Side-chain changes in a minibinder against a bacterial DUF1877 protein

The target, a DUF1877 family protein: MSMIGNYRRVEKQRLDALLSDLDGLAEFLYPESEEDPSRYLDIDKSWHLIHFLLNRETWEGEWPLSAVVFGGVELGEEDMGYGPARYLRPEEVGEVASALSAIPASDLLERWNSSAIAAAEIYPGFWAGGSDDREYIRSNYESLREFFRAAALSGEAMILYVS

The starting binder, 92 residues long: GMSAPGITLALGYYRHEGRELLEARGDRASKSAFEASVEELRAGIQRLREADGAANSGLSPRERAERRERAKREALRLLERVREAYREIKAQ

The predicted pose of the binder on its target:
């Protein structure tokens, strides 16, 4: 069983509609087909290590970098596997995007300390630290940075969930 | 610090990983202790949510902040107990 990090860009009006009627949330998060794939990002199992490298804490951190993975206000109480989905409003997306822009992937990867990662019990628990692991993190982190940047430029909100 | 969403995700992680290990090992006593710690944290998270997003309670802003901080400290303590139970399973 896997824990997958998911992100969806959403226009402010669409977020407001979802907030006023949560019945549509499941179809929004798990549609039968992606009408706009550019507004969906799956960072696979990289979420926990990305959080750890950004915040230097296993589960803790400070706004805005802690919000990259664990941020947002809960959308109802329905559990999407690992807690409810969460949302960030456009102004918050802008703050997160600005913080991510200040940390290129090369800087993030300089923080890699294999013994600290092992001691912190970072999901999925077998980070060897070789070039494949580093490229896996680099690629997902760059996608995440760009996803937040694009959302911020468009004045969009973000919905985050782990499935 | 941690938010209620962050603590909830941490619970999900340790619950998932702990149950995977327990399924492989089949230790009934460890399963019972672990599941008790998970349920205590789940309840603590609910209390934190009530403190964070409670409707009009009649409390002053200072009193609401104090209740929120107490609920948060308790949830974090309960999370540490889950982490400890998880590590005991791993050490088996």
């Amino acid at each position: 069983m896997s824990m997958i990090g998911n992100y969806r860009r959403v226009e402010k009006q669409r977020l407001d509609a979802l907030l006023s009627d949560l019945d549509g949330l499941a179809e929004f998060l798990y549609p039968e087909s992606e009408e706009d794939p550019s507004r969906y990002l799956d960072i696979d199992k990289s979420w926990h290590l990305i959080h750890f490298l950004l915040n230097r804490e296993t589960w803790e951190g400070e706004w805005p970098l802690s919000a990259v993975v664990f941020g947002g206000v809960e959308l109802g109480e329905e559990d999407m596997g690992y807690g409810p989905a969460r949302y960030l409003r456009p102004e918050e997306v802008g703050e997160v995007a600005s913080a991510l822009s200040a940390i290129p992937a090369s800087d993030l990867l300089e923080r890699w300390n294999s013994s600290a990662i092992a001691a912190a019990e970072i999901y999925p628990g077998f980070w060897a630290g070789g070039s494949d692991d580093r490229e896996y993190i680099r690629s997902n982190y760059e996608s995440l940075r760009e996803f937040f940047r694009a959302a911020a430029l468009s004045g969009e909100a973000m919905i985050l969930y782990v499935s | 610090g941690m938010s209620a969403p962050g603590i909830t995700l941490a619970l999900g992680y340790y619950r998932h990983e702990g149950r995977e290990l327990l399924e492989a090992r089949g230790d009934r006593a460890s399963k019972s202790a672990f599941e008790a710690s998970v349920e205590e944290l789940r309840a603590g998270i609910q209390r934190l949510r009530e403190a964070d997003g409670a409707a009009n309670s009649g409390l002053s802003p200072r009193e609401r902040a104090e209740r929120r901080e107490r609920a948060k400290r308790e949830a974090l303590r309960l999370l540490e107990r889950v982490r400890e139970a998880y590590r005991e399973i791993k050490a088996q």

The binder's first helix lay across target W59, F70, Y82 and Y123, and its N-terminal loop met target residues W59 to E62. Its second helix reached target E74, and its third, target E121. All structures and binding effects here came from computation, with nothing measured.

The first step changed binder residues with L9K and A10F, and the modelled interaction became far weaker. L9 had rested against target W47, F70 and V162, and A10 against target W59. No reliable pose emerged, but a charge among nonpolar groups and a ring in alanine's place were both plausible liabilities.

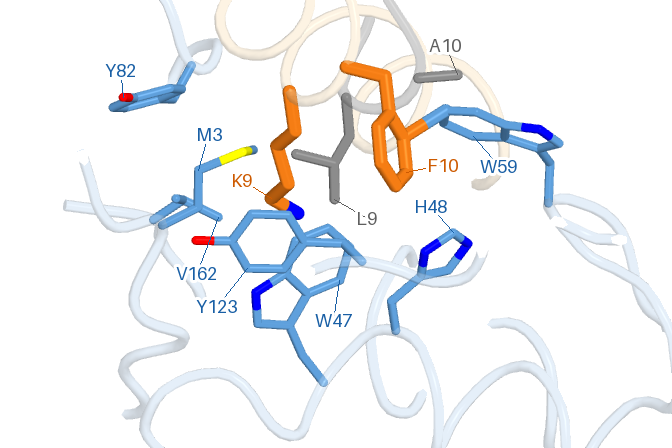
L9K and A10F near target W47, W59 and V162, with old side chains gray, new ones orange and target residues blue. Throughout, dashed lines are the polar contacts of just the one model drawn; some don't hold up in repeat predictions, and the text doesn't count them.

Next, with A10R and H16N, the modelled interface deteriorated sharply. R10 formed a salt bridge with target E60, and N16 traded a hydrogen bond to the backbone of target M1 for one to target Y82. However, binder G1 lost its hydrogen bonds to target G61 and E62, and binder Y14 its bond to target W59, suggesting that the helix had been displaced.

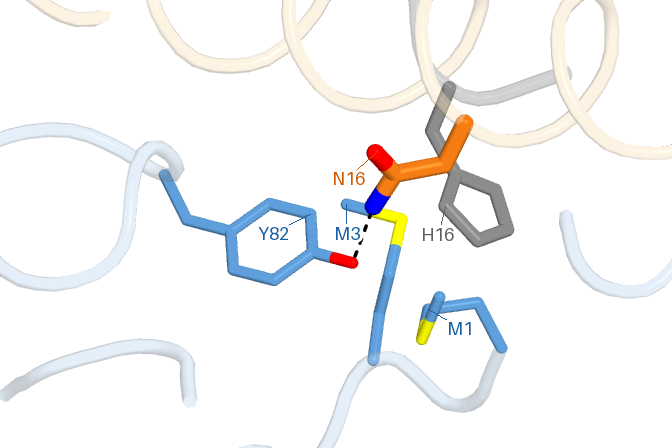
H16N with target M1, M3 and Y82.

T8D and A10Y were computed to be highly unfavorable. T8 had only grazed target E74, G83 and P84, and the variant could not be placed with confidence. Aspartate may have repelled that glutamate, or tyrosine crowded target W59. The starting design remained the running best.

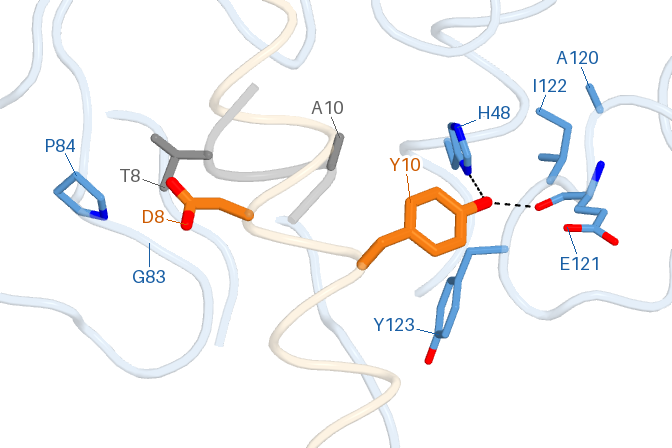
T8D and A10Y with target G83, P84, E121 and Y123.

The fourth step paired M2L with H16D, and the modelled interaction grew much stronger. L2 kept methionine's contacts with target W59 and E60. D16 gave up the bond to target M1's backbone and hydrogen-bonded to target Y82, whose hydroxyl suits a carboxylate. N16 had also bonded there in a design that fared poorly, so that contact alone guaranteed nothing. Both changes entered the running best, their contributions unseparated.

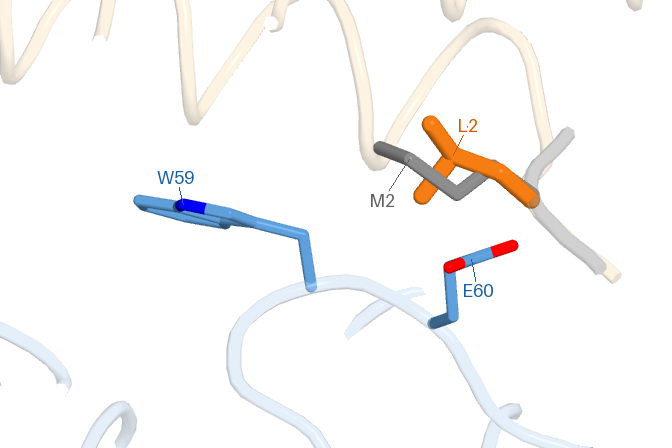
M2L with target W59 and E60.

P5N and R49K left the modelled interface about as good as before. N5 gave up proline's contact with target E74, stayed against target R86 and hydrogen-bonded to the backbone of target F70 and G72. In the second helix, K49 preserved arginine's salt bridge to target E74. Neither change was kept.

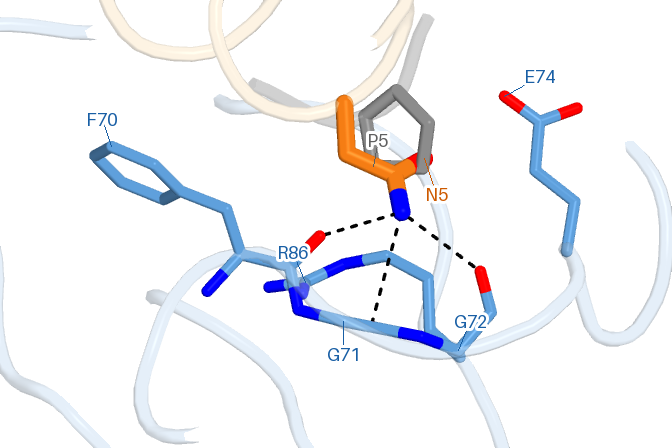
P5N with target F70, G72, E74 and R86.

After Y14F and D16Y, the modelled interaction was much weaker. Lacking a hydroxyl, F14 could not hydrogen-bond to target W59 and hardly reached it, while Y16 touched target M1 but lost the bond to target Y82. The bonds from binder G1 to target E62 and from binder R15 to target G81 also vanished. Either change could have been responsible.

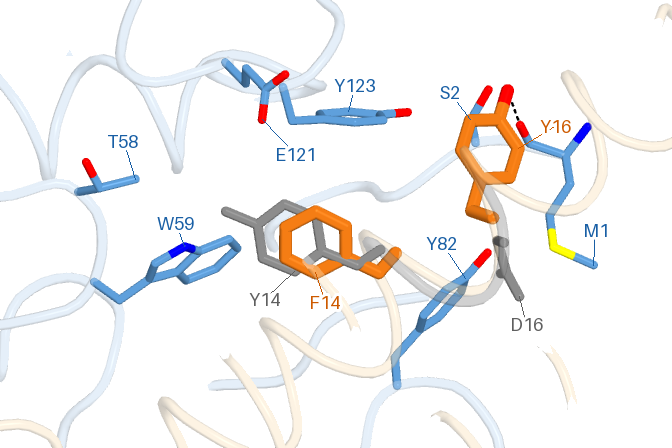
Y14F and D16Y with target M1, W59 and Y82.

S3I with D16M was computed to be strongly unfavorable. S3, in the N-terminal loop, had hydrogen-bonded to the backbone of target F70, whereas I3 found no lasting partner. M16 lay against target M1 and Y82 without aspartate's hydrogen bond. The loop apparently shifted: binder G1 lost its bonds, and binder L2 left target W59 for W63 and G72.

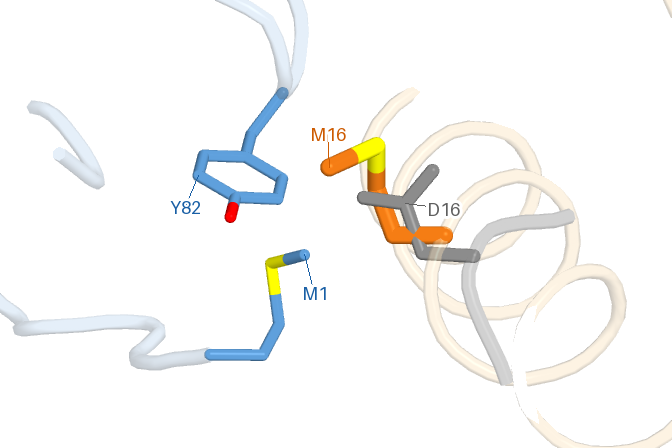
D16M with target M1 and Y82.

The eighth step combined A10R with E17Q, and the modelled interface deteriorated greatly. R10 still touched target W59, but Q17 lost glutamate's contact with target M1 and only brushed target P124. Binder G1 again lost its hydrogen bonds, and binder L2 left target W59. Since both A10R designs released G1, the long arginine was the likelier cause.

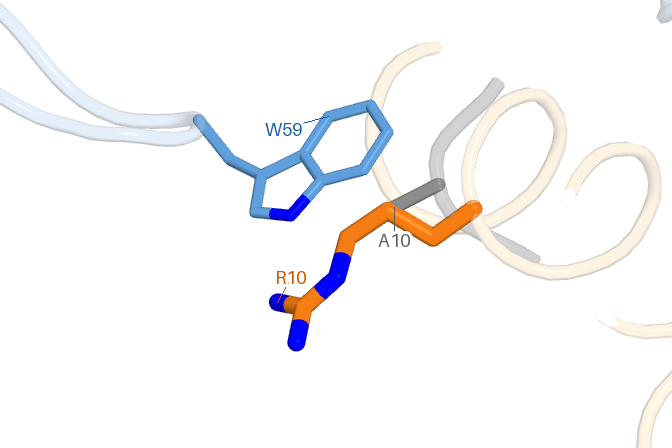
A10R with target W59.

With G6A and Y86W, the modelled interaction became stronger. G6 had scarcely reached target W59 and F70, while alanine's methyl group met both rings, probably filling a small gap. Alanine also favors helices more than glycine does. In the third helix, W86 lay against target E121 as tyrosine had. Binder Y13 gained contacts with target M1 and I122, and binder E20 with target M1. The pair joined the running best.

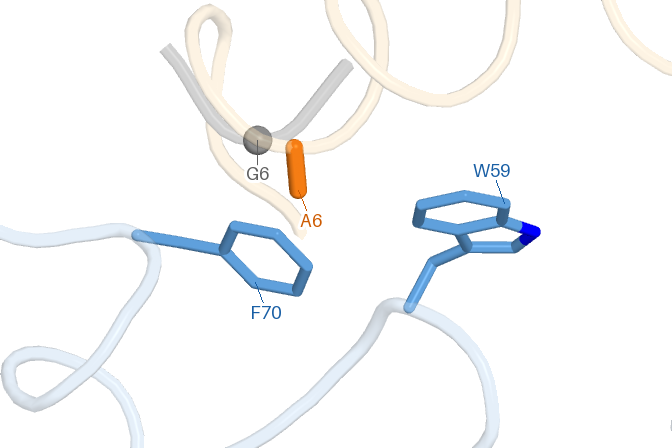
G6A with target W59 and F70.

G53S and R83E were computed to be roughly neutral. Position 53, in the second helix, had no stable contact either way. E83, in the third, lost arginine's salt bridge to target E121, perhaps cheaply because binder R87 and K90 could also pair with that glutamate. The running best stood.

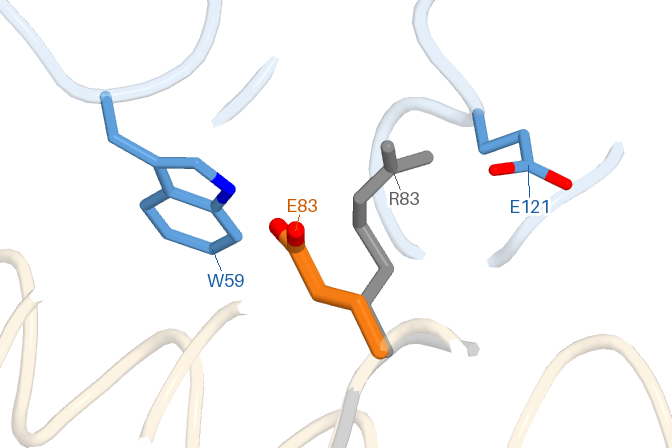
R83E with target W59 and E121.

G1A and T8A made little difference to the modelled interaction and were dropped. A1 kept the hydrogen bonds to target G61 and E62, which used the binder's backbone and needed no particular side chain. A8 had only faint contact with target Y82, where threonine had sat more closely.

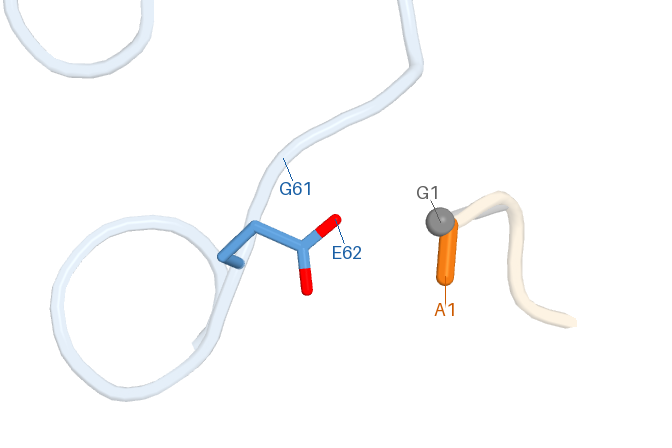
G1A with target G61 and E62.

The twelfth step, A10T with R15F, left the modelled interaction far weaker. T10 still met target W59, but binder Y13 lost touch with target M3 and W59, and binder G1 lost its bond to target E62. F15 could not replace arginine's hydrogen bond to the backbone of target G81. Even threonine may have been too bulky at position 10, although R15F could have shared the blame.

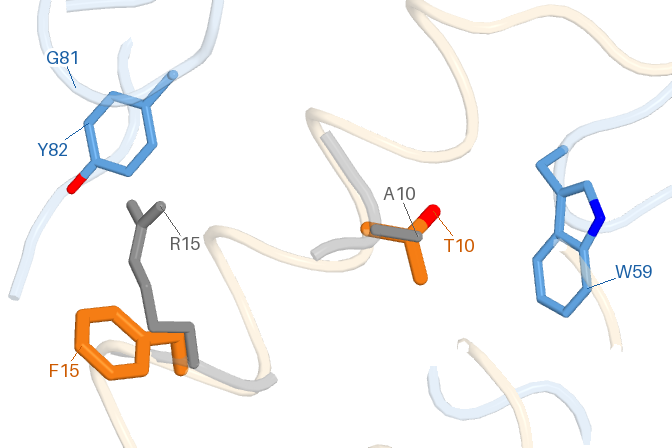
A10T and R15F with target W59, G81 and Y82.

On adding A4R and E17D, the modelled interface improved. A4 had made no consistent contact, whereas R4 reached from the start of the first helix to form a salt bridge with target E74. The shorter D17 lost contact with target M1. The salt bridge was the more obvious explanation, though it was never tested alone. Both changes were carried forward.

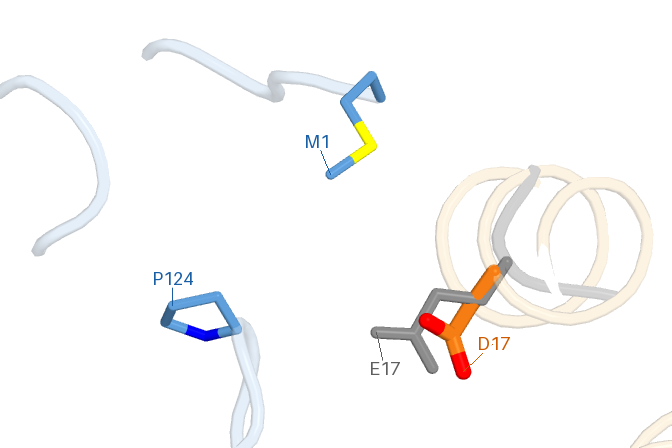
E17D with target M1 and P124.

G1P and P5T left the modelled interaction essentially unchanged. P1 kept the backbone bond to target G61 and rested against target E62 without a hydrogen bond. T5 touched target F70 and R86 just as proline had. Neither was retained.

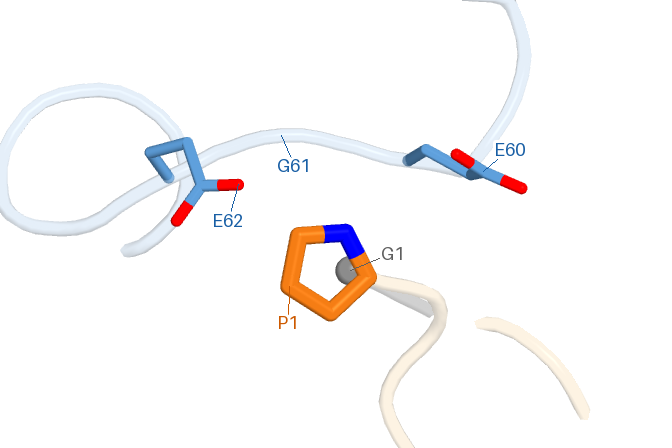
G1P with target E60, G61 and E62.

T8I with G12L was computed to be about neutral, leaving the running best in place. I8 remained at the fringe of the interface. L12 made fuller contact with target Y82 than glycine had, but binder R15 lost its bond to target G81 and binder Y13 its contact with target I122, possibly cancelling any gain.

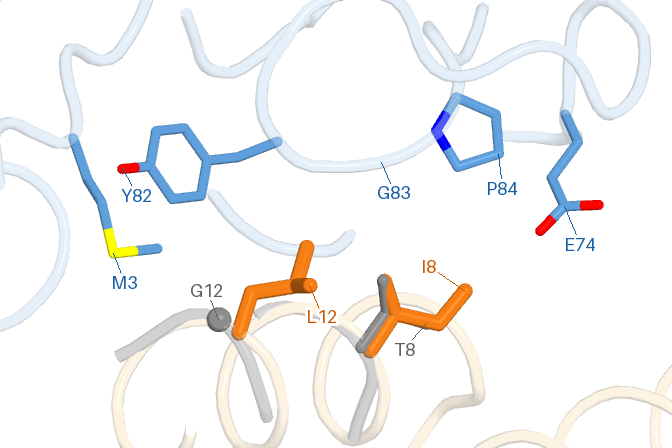
T8I and G12L with target M3, Y82 and P84.

The best design overall carried M2L, A4R, G6A, H16D, E17D and Y86W. Its modelled interaction was far stronger than the starting design's, and its interface was predicted with confidence.

Its sequence: GLSRPAITLALGYYRDDGRELLEARGDRASKSAFEASVEELRAGIQRLREADGAANSGLSPRERAERRERAKREALRLLERVREAWREIKAQ

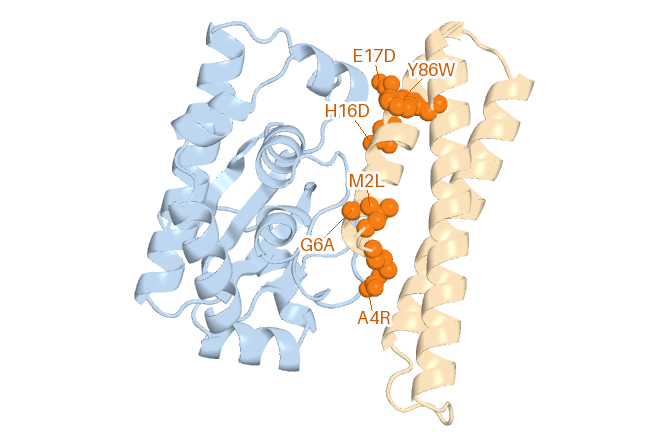
The final complex, with the target pale blue, the binder pale orange and side chains that differ from the start as orange spheres.

For this target, the predictions favored a closely fitted first helix. Its core had alanines at binder positions 6 and 10 against target W59, binder L9 among target M3, F70, Y82 and V162, and binder Y13 against target M3, W59, I122 and Y123. Binder L2 also covered target W59, while position 1 contributed mainly its backbone.

Around that core, the favored design offered hydrogen bonds from binder Y14 to target W59, R15 to target G81 and D16 to target Y82. Positive binder side chains met the target's glutamates: R4 and R49 at E74, and R83, R87 and K90 at E121, where binder W86 also lay. Binder positions 1, 5, 12, 49, 53 and 83 tolerated the alternatives tried.

The predictions argued most consistently against anything larger than alanine at binder position 10. They also disfavored designs with lysine at 9, bulky side chains at 16, or no hydrogen-bonding group at 3, 14 or 15, although each of these came with a second change.